The target is a corrinoid adenosyltransferase, possibly a single domain of it: MKRTGLICINTGNGKGKTTAAIGTAIRAAGQGLKVLILQFMKGQKDVGELNALSKTDLPITIRQYGRKGFIRNKADRTIDCELARAGLKDFGEAVASGRFDLIILDEINMAIDFDLLLLDDVMAAIEQKTPELHLILTGRNARKELIEIADLVTEMKEIKHPYRKGIMAQKGIEF

The starting binder is a nanobody, numbered here sequentially from its first residue: DVQLVESGGGLVQPGGSLRLSCAASESNFRFYEMAWYRQGPGEQRELVAVITQIGTGAYADSVKGRFTISRDNAKNMVYLLMSNLRPEDTAVYYCNRLWSDPWGQGTQVTVSS

This is the structural model for those sequences.
Amino acid sequence: MKRTGLICINTGNGKGKTTAAIGTAIRAAGQGLKVLILQFMKGQKDVGELNALSKTDLPITIRQYGRKGFIRNKADRTIDCELARAGLKDFGEAVASGRFDLIILDEINMAIDFDLLLLDDVMAAIEQKTPELHLILTGRNARKELIEIADLVTEMKEIKHPYRKGIMAQKGIEF
Amino acid sequence: DVQLVESGGGLVQPGGSLRLSCAASESNFRFYEMAWYRQGPGEQRELVAVITQIGTGAYADSVKGRFTISRDNAKNMVYLLMSNLRPEDTAVYYCNRLWSDPWGQGTQVTVSS
Repeated sequence: MKRTGLICINTGNGKGKTTAAIGTAIRAAGQGLKVLILQFMKGQKDVGELNALSKTDLPITIRQYGRKGFIRNKADRTIDCELARAGLKDFGEAVASGRFDLIILDEINMAIDFDLLLLDDVMAAIEQKTPELHLILTGRNARKELIEIADLVTEMKEIKHPYRKGIMAQKGIEF
Repeated sequence: DVQLVESGGGLVQPGGSLRLSCAASESNFRFYEMAWYRQGPGEQRELVAVITQIGTGAYADSVKGRFTISRDNAKNMVYLLMSNLRPEDTAVYYCNRLWSDPWGQGTQVTVSS
């Protein structure tokens, strides 16, 4: 029996969007699925999962495209757009290759929100997925058009955050 | 412990070419986007080029078409081939992971006026 590939979205302003997707990648790998993780707009602070996964034999491949979303300098925008487009191209080639059972597009919602990628280009790339391929898209501000085509959408809501007490981002929790 | 050693700089005439090299000591080198930056006198360090883990290059507008970034993951090397150099390209050039610390000593490129 052929599996039905799902389009899943983790969105919202709370923590957990990326880590939930990573947890799903581990679960999928544990069931023998081959996983590709394409991280958009990730900086050096996201090294924790790269460090961990580089040391395992799990069938999980992870590649980063661009830096953390502090892009406010127009002079740097060309490189950031080119890196995001390279990530979307990598996704299209991964789909065409048939080598993966689950592809995670981490922070792609923010890449669209910051105008590094056009929504129509992302939608067109998703349309090329095979019926069996699972997709997970993460990031705040998921576009309505993506939500409409998704099978599962989870909103992470922030209830309480240590920032209000002046506590800085903690190694291992936030990066 | 990450060590980055830049080399290949020098004095060159306008229109000339140079090839910069960066040796990285890190065993996970192939998993990172690598970048070249430059800093001119009295200026802030600016991003010049990035190369992805699978070898795709991205370039600042000021160098697009003139500079080519490449990598050799087996040797933990990153390269910057600079062609048609201009006086404005005069700077100390640094190699690093994209937006990472610490920085190496850099390599000086001087394009003669």

Nothing described here has been made or tested in a laboratory; the structures and the effects on binding are all computed predictions.

### Mutant 1: Y32→E

The first mutant carries one mutation in CDR1 of the binder, Y32→E. If it is tested, it should come out behind the working design, which at this point is the starting nanobody. Y32 packs against the target's V47, a nonpolar helix residue. In the mutant, E32 has no contact that the model places with confidence. A likely reason is that a negatively charged side chain gains little beside valine, whereas an aromatic ring suits it. The starting nanobody remains the working design.

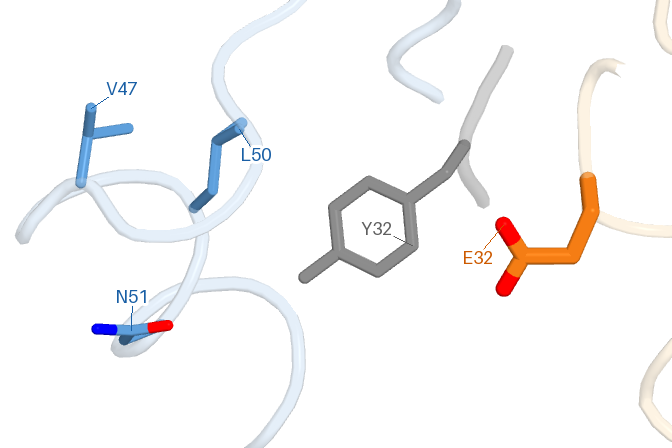
Binder mutation Y32→E beside target residues V47, L50 and N51, with the old side chain in gray, the new one in orange and the target's residues in blue. Each close-up shows one of several predicted models, with close polar atoms joined by dashes; the text follows the consensus of the predictions, so the two can differ.

### Mutant 2: Y59→N with L98→I

Two mutations come together here, Y59→N in CDR2 and L98→I in CDR3. This mutant is predicted to associate with the target far less readily than the working design. Y59 hydrogen-bonds to the target's E82 through its own backbone, and L98 packs on G66 and R67. Neither replacement has a contact that can be read reliably. Isoleucine is as greasy as leucine but branches closer to the backbone, which may fit this surface less well; the pair cannot be separated, however. The working design is unchanged.

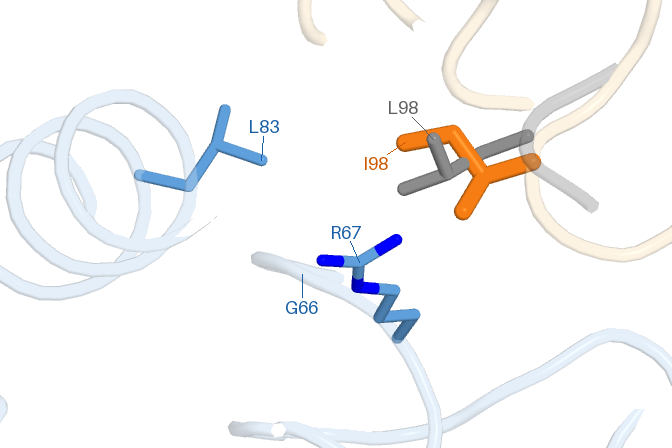
Binder mutation L98→I, laid onto the earlier design's pose, near target residues G66, R67 and L83.

### Mutant 3: S100→G

The next mutation, S100→G, removes a small polar side chain from CDR3. With G100 in place, the target is predicted to be engaged better than by the working design. S100 only grazes the target's Q44, and G100 makes no lasting contact at all, so the contacts do not explain the gain. Perhaps the loop simply settles better without a side chain here. The mutation is carried forward.

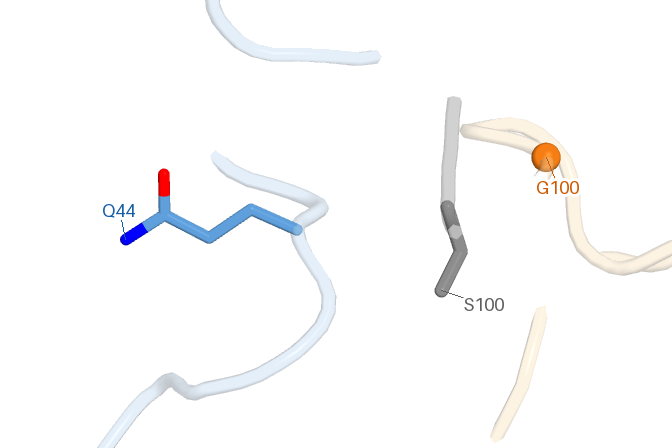
Binder mutation S100→G near target residue Q44.

### Mutant 4: E33→M

In CDR1, E33→M exchanges a charged side chain for a nonpolar one of similar length. In silico, this should lower affinity for the target by a wide margin. E33 packs on Q64 and Y65 and its side chain hydrogen-bonds to the backbone of G66. M33 packs on all three residues but forms no hydrogen bond. Elsewhere, L47 gains packing on R67 while L98 loses its packing on G66. The lost hydrogen bond probably matters most, since methionine's side chain cannot replace it. E33 stays.

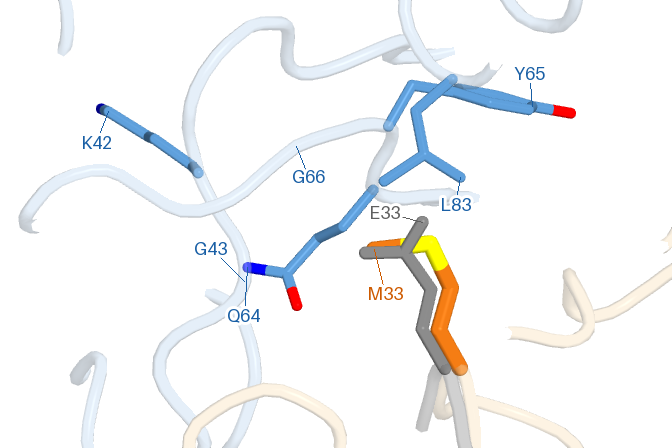
Binder mutation E33→M among target residues K42, G43, Q64, Y65, G66 and L83.

### Mutant 5: F31→L

F31→L, also in CDR1, replaces an aromatic ring with a smaller aliphatic side chain. The thing to know about this mutation is that it is predicted to strengthen the interaction with the target. In the working design F31 packs on S54 alone; L31 packs on both L50 and S54. Leucine may be the better partner for L50 because it is compact and equally nonpolar. The side chain of Q53 also gains a hydrogen bond to the backbone of Q64, which may contribute. L31 joins the working design.

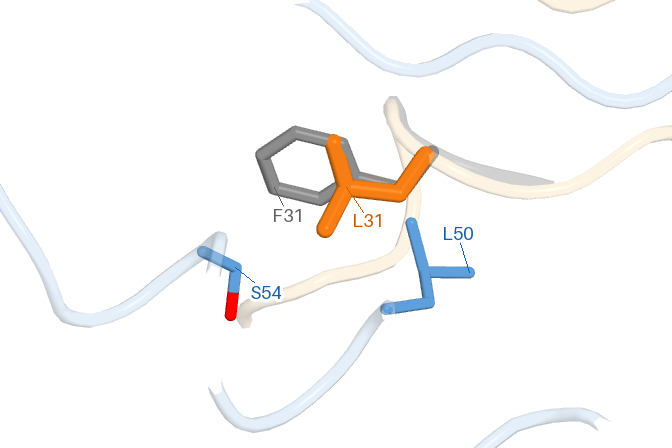
Binder mutation F31→L against target residues L50 and S54.

### Mutant 6: T56→A with G100→H

This mutant combines T56→A in CDR2 with G100→H in CDR3. If it is tested, it should come out far behind the working design. Little contact is at stake beforehand: T56 just brushes A86, and G100 has no stable partner. Afterwards neither new residue is placed reliably, so the contacts give no explanation. The bulk of histidine at a position that has just favored glycine is one possible cause, but the effect of T56→A cannot be told apart from it. Both mutations are dropped.

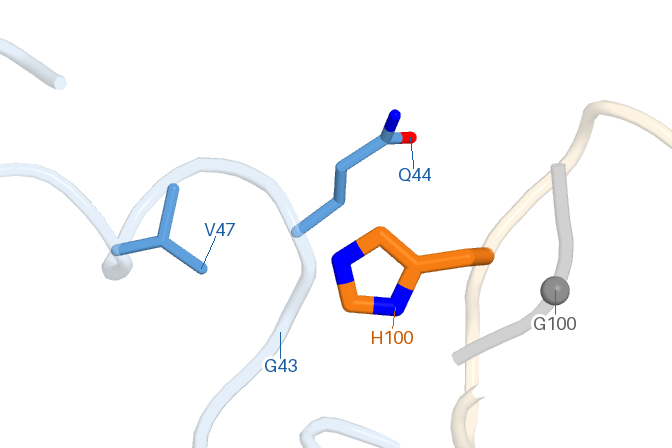
Binder mutation G100→H, laid onto the earlier design's pose, near target residues G43, Q44 and V47.

### Mutant 7: G100→D

Here position 100 changes alone, G100→D, adding a negative charge to CDR3. The mutant is predicted to associate with the target far less readily than the working design. The target's K45 lies nearby, yet D100 forms no lasting contact with it or with any other target residue. The one recorded gain, I54 packing on R63, evidently does not compensate. The contacts leave the size of the loss unexplained, though it fits the idea that this position tolerates side chains poorly. G100 is kept.

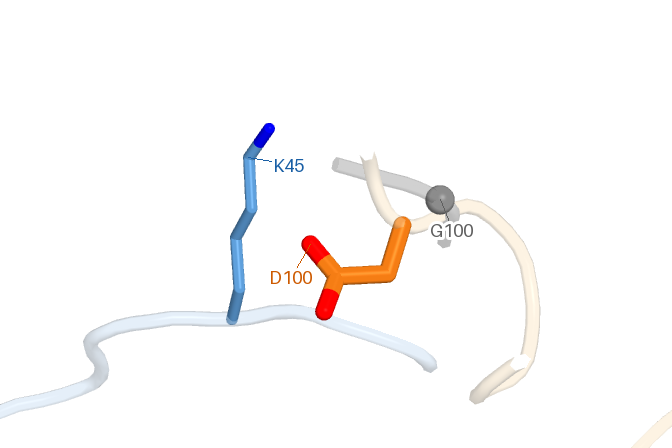
Binder mutation G100→D near target residue K45.

### Mutant 8: I54→P

I54→P places a proline in CDR2. With P54 in place, the target is predicted to be engaged far worse than by the working design. I54 has only light contact with R63, Y65 and D90, and P54 has none that can be trusted. Such slight contacts would not suggest so large a loss. Proline is smaller than isoleucine, so reduced nonpolar bulk may be part of the cause. The working design keeps I54.

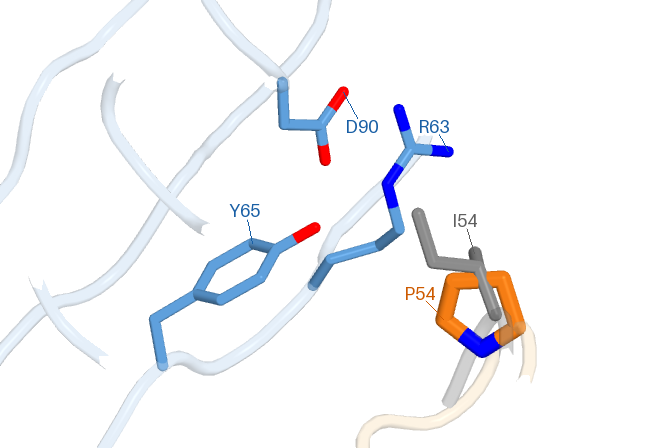
Binder mutation I54→P, laid onto the earlier design's pose, near target residues R63, Y65 and D90.

### Mutant 9: W99→Y with D101→L

Two CDR3 residues change together, W99→Y and D101→L. In silico, the pair should leave affinity for the target about where it was. W99 packs on G43, Q44 and V47, and its side chain hydrogen-bonds to the backbone of K42. Y99 packs on all four residues and hydrogen-bonds to Q64 instead. D101 grazes Q44, a touch that L101 does not hold, while the backbone of G100 gains a hydrogen bond to Q44. One aromatic ring seems to stand in for another, with losses and gains roughly balanced. Neither mutation is adopted.

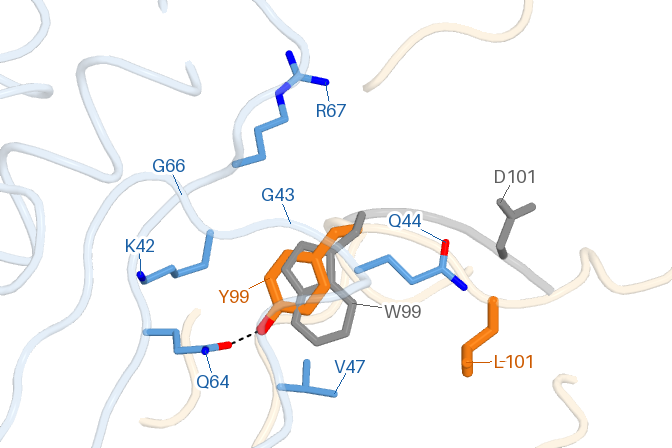
Binder mutations W99→Y and D101→L among target residues K42, G43, Q44, V47, Q64, G66 and R67.

### Mutant 10: G57→S

G57→S adds a small hydroxyl-bearing side chain to CDR2. The thing to know about this mutation is that it is predicted to weaken the interaction with the target severely. G57 makes no lasting contact with the target, and S57 has none that can be read with confidence, so no lost contact accounts for the result. The effect may lie within the loop, where even a small side chain could disturb the neighboring residues that do touch the target. G57 remains.

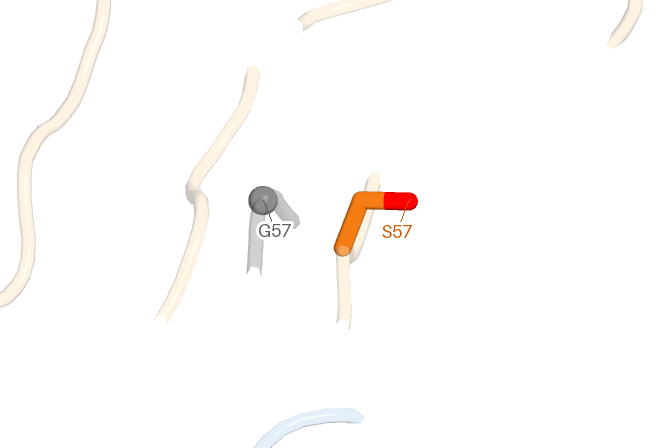
Binder mutation G57→S, with no target residue close enough to be drawn.

### Mutant 11: I54→A

Position 54 changes again, this time I54→A, which trims the side chain to a methyl group. If this mutant is tested, it should come out far behind the working design. The light contacts of I54 with R63, Y65 and D90 are not reliably replaced. Alanine and proline are different in character, but both are smaller than isoleucine, and both are predicted to be costly. That makes lost aliphatic bulk a reasonable, if unproven, explanation. I54 stays.

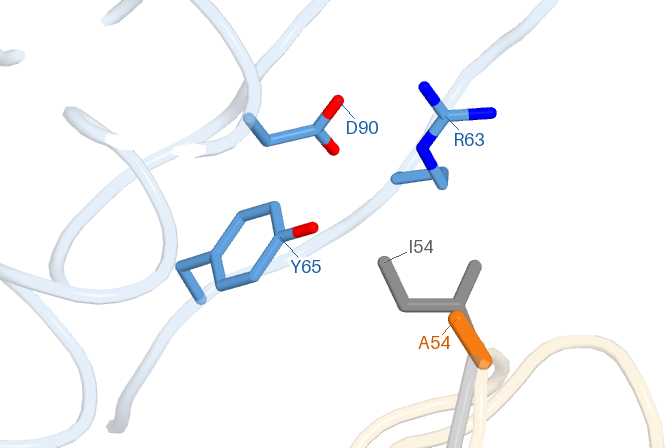
Binder mutation I54→A, laid onto the earlier design's pose, near target residues R63, Y65 and D90.

### Mutant 12: L31→F with Q53→K

This mutant restores the original phenylalanine in CDR1, L31→F, and adds Q53→K in CDR2. It is predicted to associate with the target far less readily than the working design. L31 packs on L50 and S54, and the side chain of Q53 hydrogen-bonds to the backbone of Q64; neither replacement has a dependable contact. Lysine would bring a positive charge close to the target's R63, which may be unfavorable, but the two mutations cannot be weighed separately. Both are set aside.

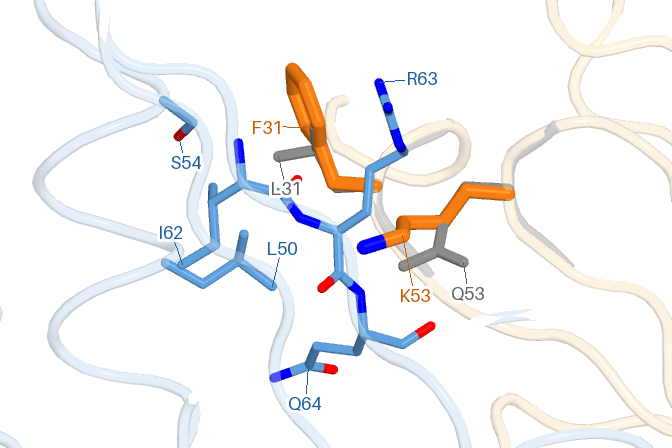
Binder mutations L31→F and Q53→K, laid onto the earlier design's pose, near target residues L50, S54, I62, R63 and Q64.

### Mutant 13: W99→H

W99→H puts a smaller, more polar ring in CDR3. With H99 in place, the target is predicted to be engaged better than by the working design. The contacts of W99 with K42, G43, Q44 and V47 disappear, and H99 packs on R67 instead. I54 gains packing on R63, while Q53 loses its hydrogen bond to the backbone of Q64. The gain therefore comes despite fewer contacts at position 99; a compact polar side chain may simply suit the surface around R67. H99 is carried forward.

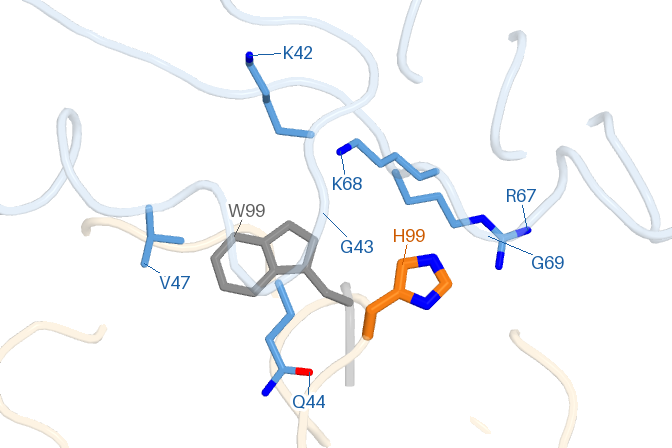
Binder mutation W99→H among target residues K42, G43, Q44, V47, R67, K68 and G69.

### Mutant 14: Q53→S with H99→D

Q53→S in CDR2 is paired with H99→D in CDR3. In silico, the pair should raise affinity for the target. Q53 packs on R63, which S53 scarcely reaches. D99 keeps the packing of H99 on R67 and adds a salt bridge to it, a natural match of opposite charges and the likeliest source of the gain. Elsewhere, N28 hydrogen-bonds to N51, Y32 packs on V47, and the side chain of R97 hydrogen-bonds to the backbone of Q44. The share due to S53 is unknown. Both mutations enter the working design.

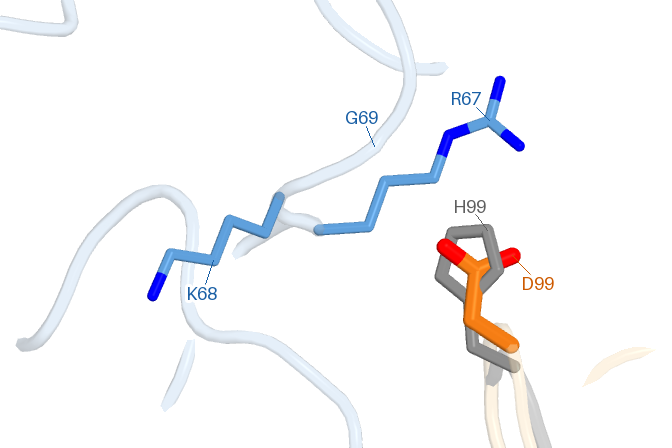
Binder mutation H99→D near target residues R67, K68 and G69.

### Mutant 15: D99→W with D101→E

This mutant returns tryptophan to position 99, D99→W, and lengthens its neighbor, D101→E. The thing to know about the pair is that it is predicted to weaken the interaction with the target. W99 packs on G43, Q44 and V47 again, but the salt bridge with R67 is gone. The backbone hydrogen bond from D101 to Q44 is lost too, E101 only skims that residue, and R97 gives up its hydrogen bond there. Losing the charge pairing is a plausible cause, though E101 may share in it. D99 and D101 stay.

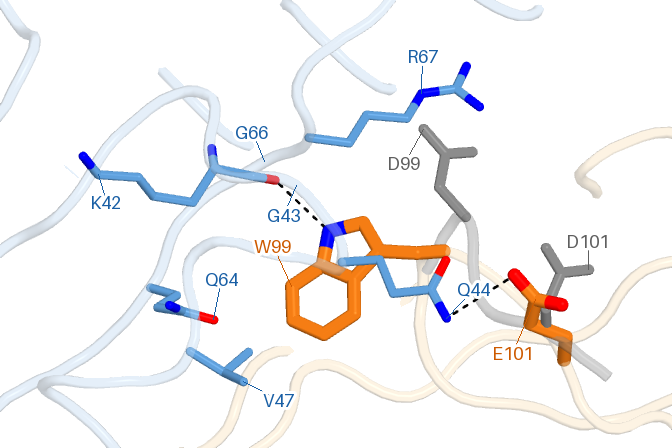
Binder mutations D99→W and D101→E among target residues K42, G43, Q44, V47, Q64, G66 and R67.

### Mutant 16: E33→Q with M34→W

E33→Q and M34→W alter adjacent CDR1 residues. If this mutant is tested, it should come out ahead of the working design. The side chain of Q33 keeps the hydrogen bond to the backbone of G66, adds one to the backbone of K42, and packs on Q64, Y65 and G66. W34, like M34, has no lasting target contact. Y32 gains packing on N51, T56 on A86, and L98 a backbone-to-backbone hydrogen bond with Q44, while R97 loses its hydrogen bond there. A neutral side chain that still hydrogen-bonds seems well suited to position 33, but any contribution from W34 remains unresolved. Both mutations are accepted.

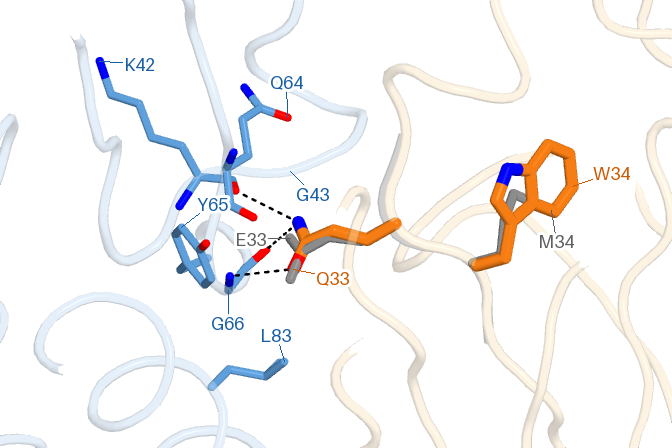
Binder mutations E33→Q and M34→W among target residues K42, G43, Q64, Y65, G66 and L83.

### The final design

The last working design is also the best overall, and is predicted to bind far better than the starting nanobody. It differs by F31→L, E33→Q, M34→W, Q53→S, W99→D and S100→G: DVQLVESGGGLVQPGGSLRLSCAASESNFRLYQWAWYRQGPGEQRELVAVITSIGTGAYADSVKGRFTISRDNAKNMVYLLMSNLRPEDTAVYYCNRLDGDPWGQGTQVTVSS

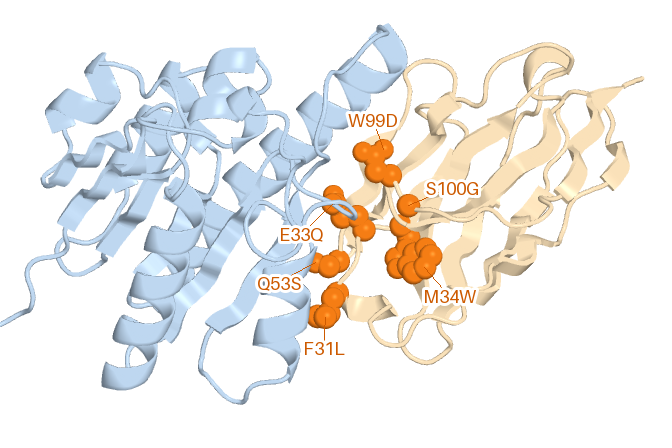
The whole final complex, with the target in pale blue, the binder in pale orange and the side chains that differ from the start as orange spheres.

### What this target wants from a binder

The predictions favor a CDR1 that meets the target's helix with nonpolar and aromatic side chains: leucine at 31 against L50 and S54, and tyrosine at 32 near V47 and N51, where glutamate fares worse. Position 33 wants a side chain that hydrogen-bonds to the backbone of G66. Glutamine, tested only alongside W34, looks best, and methionine is to be avoided.

In CDR2, isoleucine at 54 and glycine at 57 are best left alone. Serine at 53 is acceptable in company with D99; lysine there is doubtful. V50 and A58 pack on the helix residues I79, L83 and E82, while K64 forms a salt bridge with E82; these three are never varied, so their importance is inferred from contacts alone.

In CDR3, the predictions favor aspartate at 99, paired with R67, over a large aromatic side chain, and glycine at 100 over serine or aspartate, with histidine also suspect. L98 and D101 are safest kept, although their replacements were only ever modelled alongside other mutations. The broader lesson is that more contact is not always better: a small, well-matched charge at 99 is predicted to serve better than a tryptophan that touches more of the target.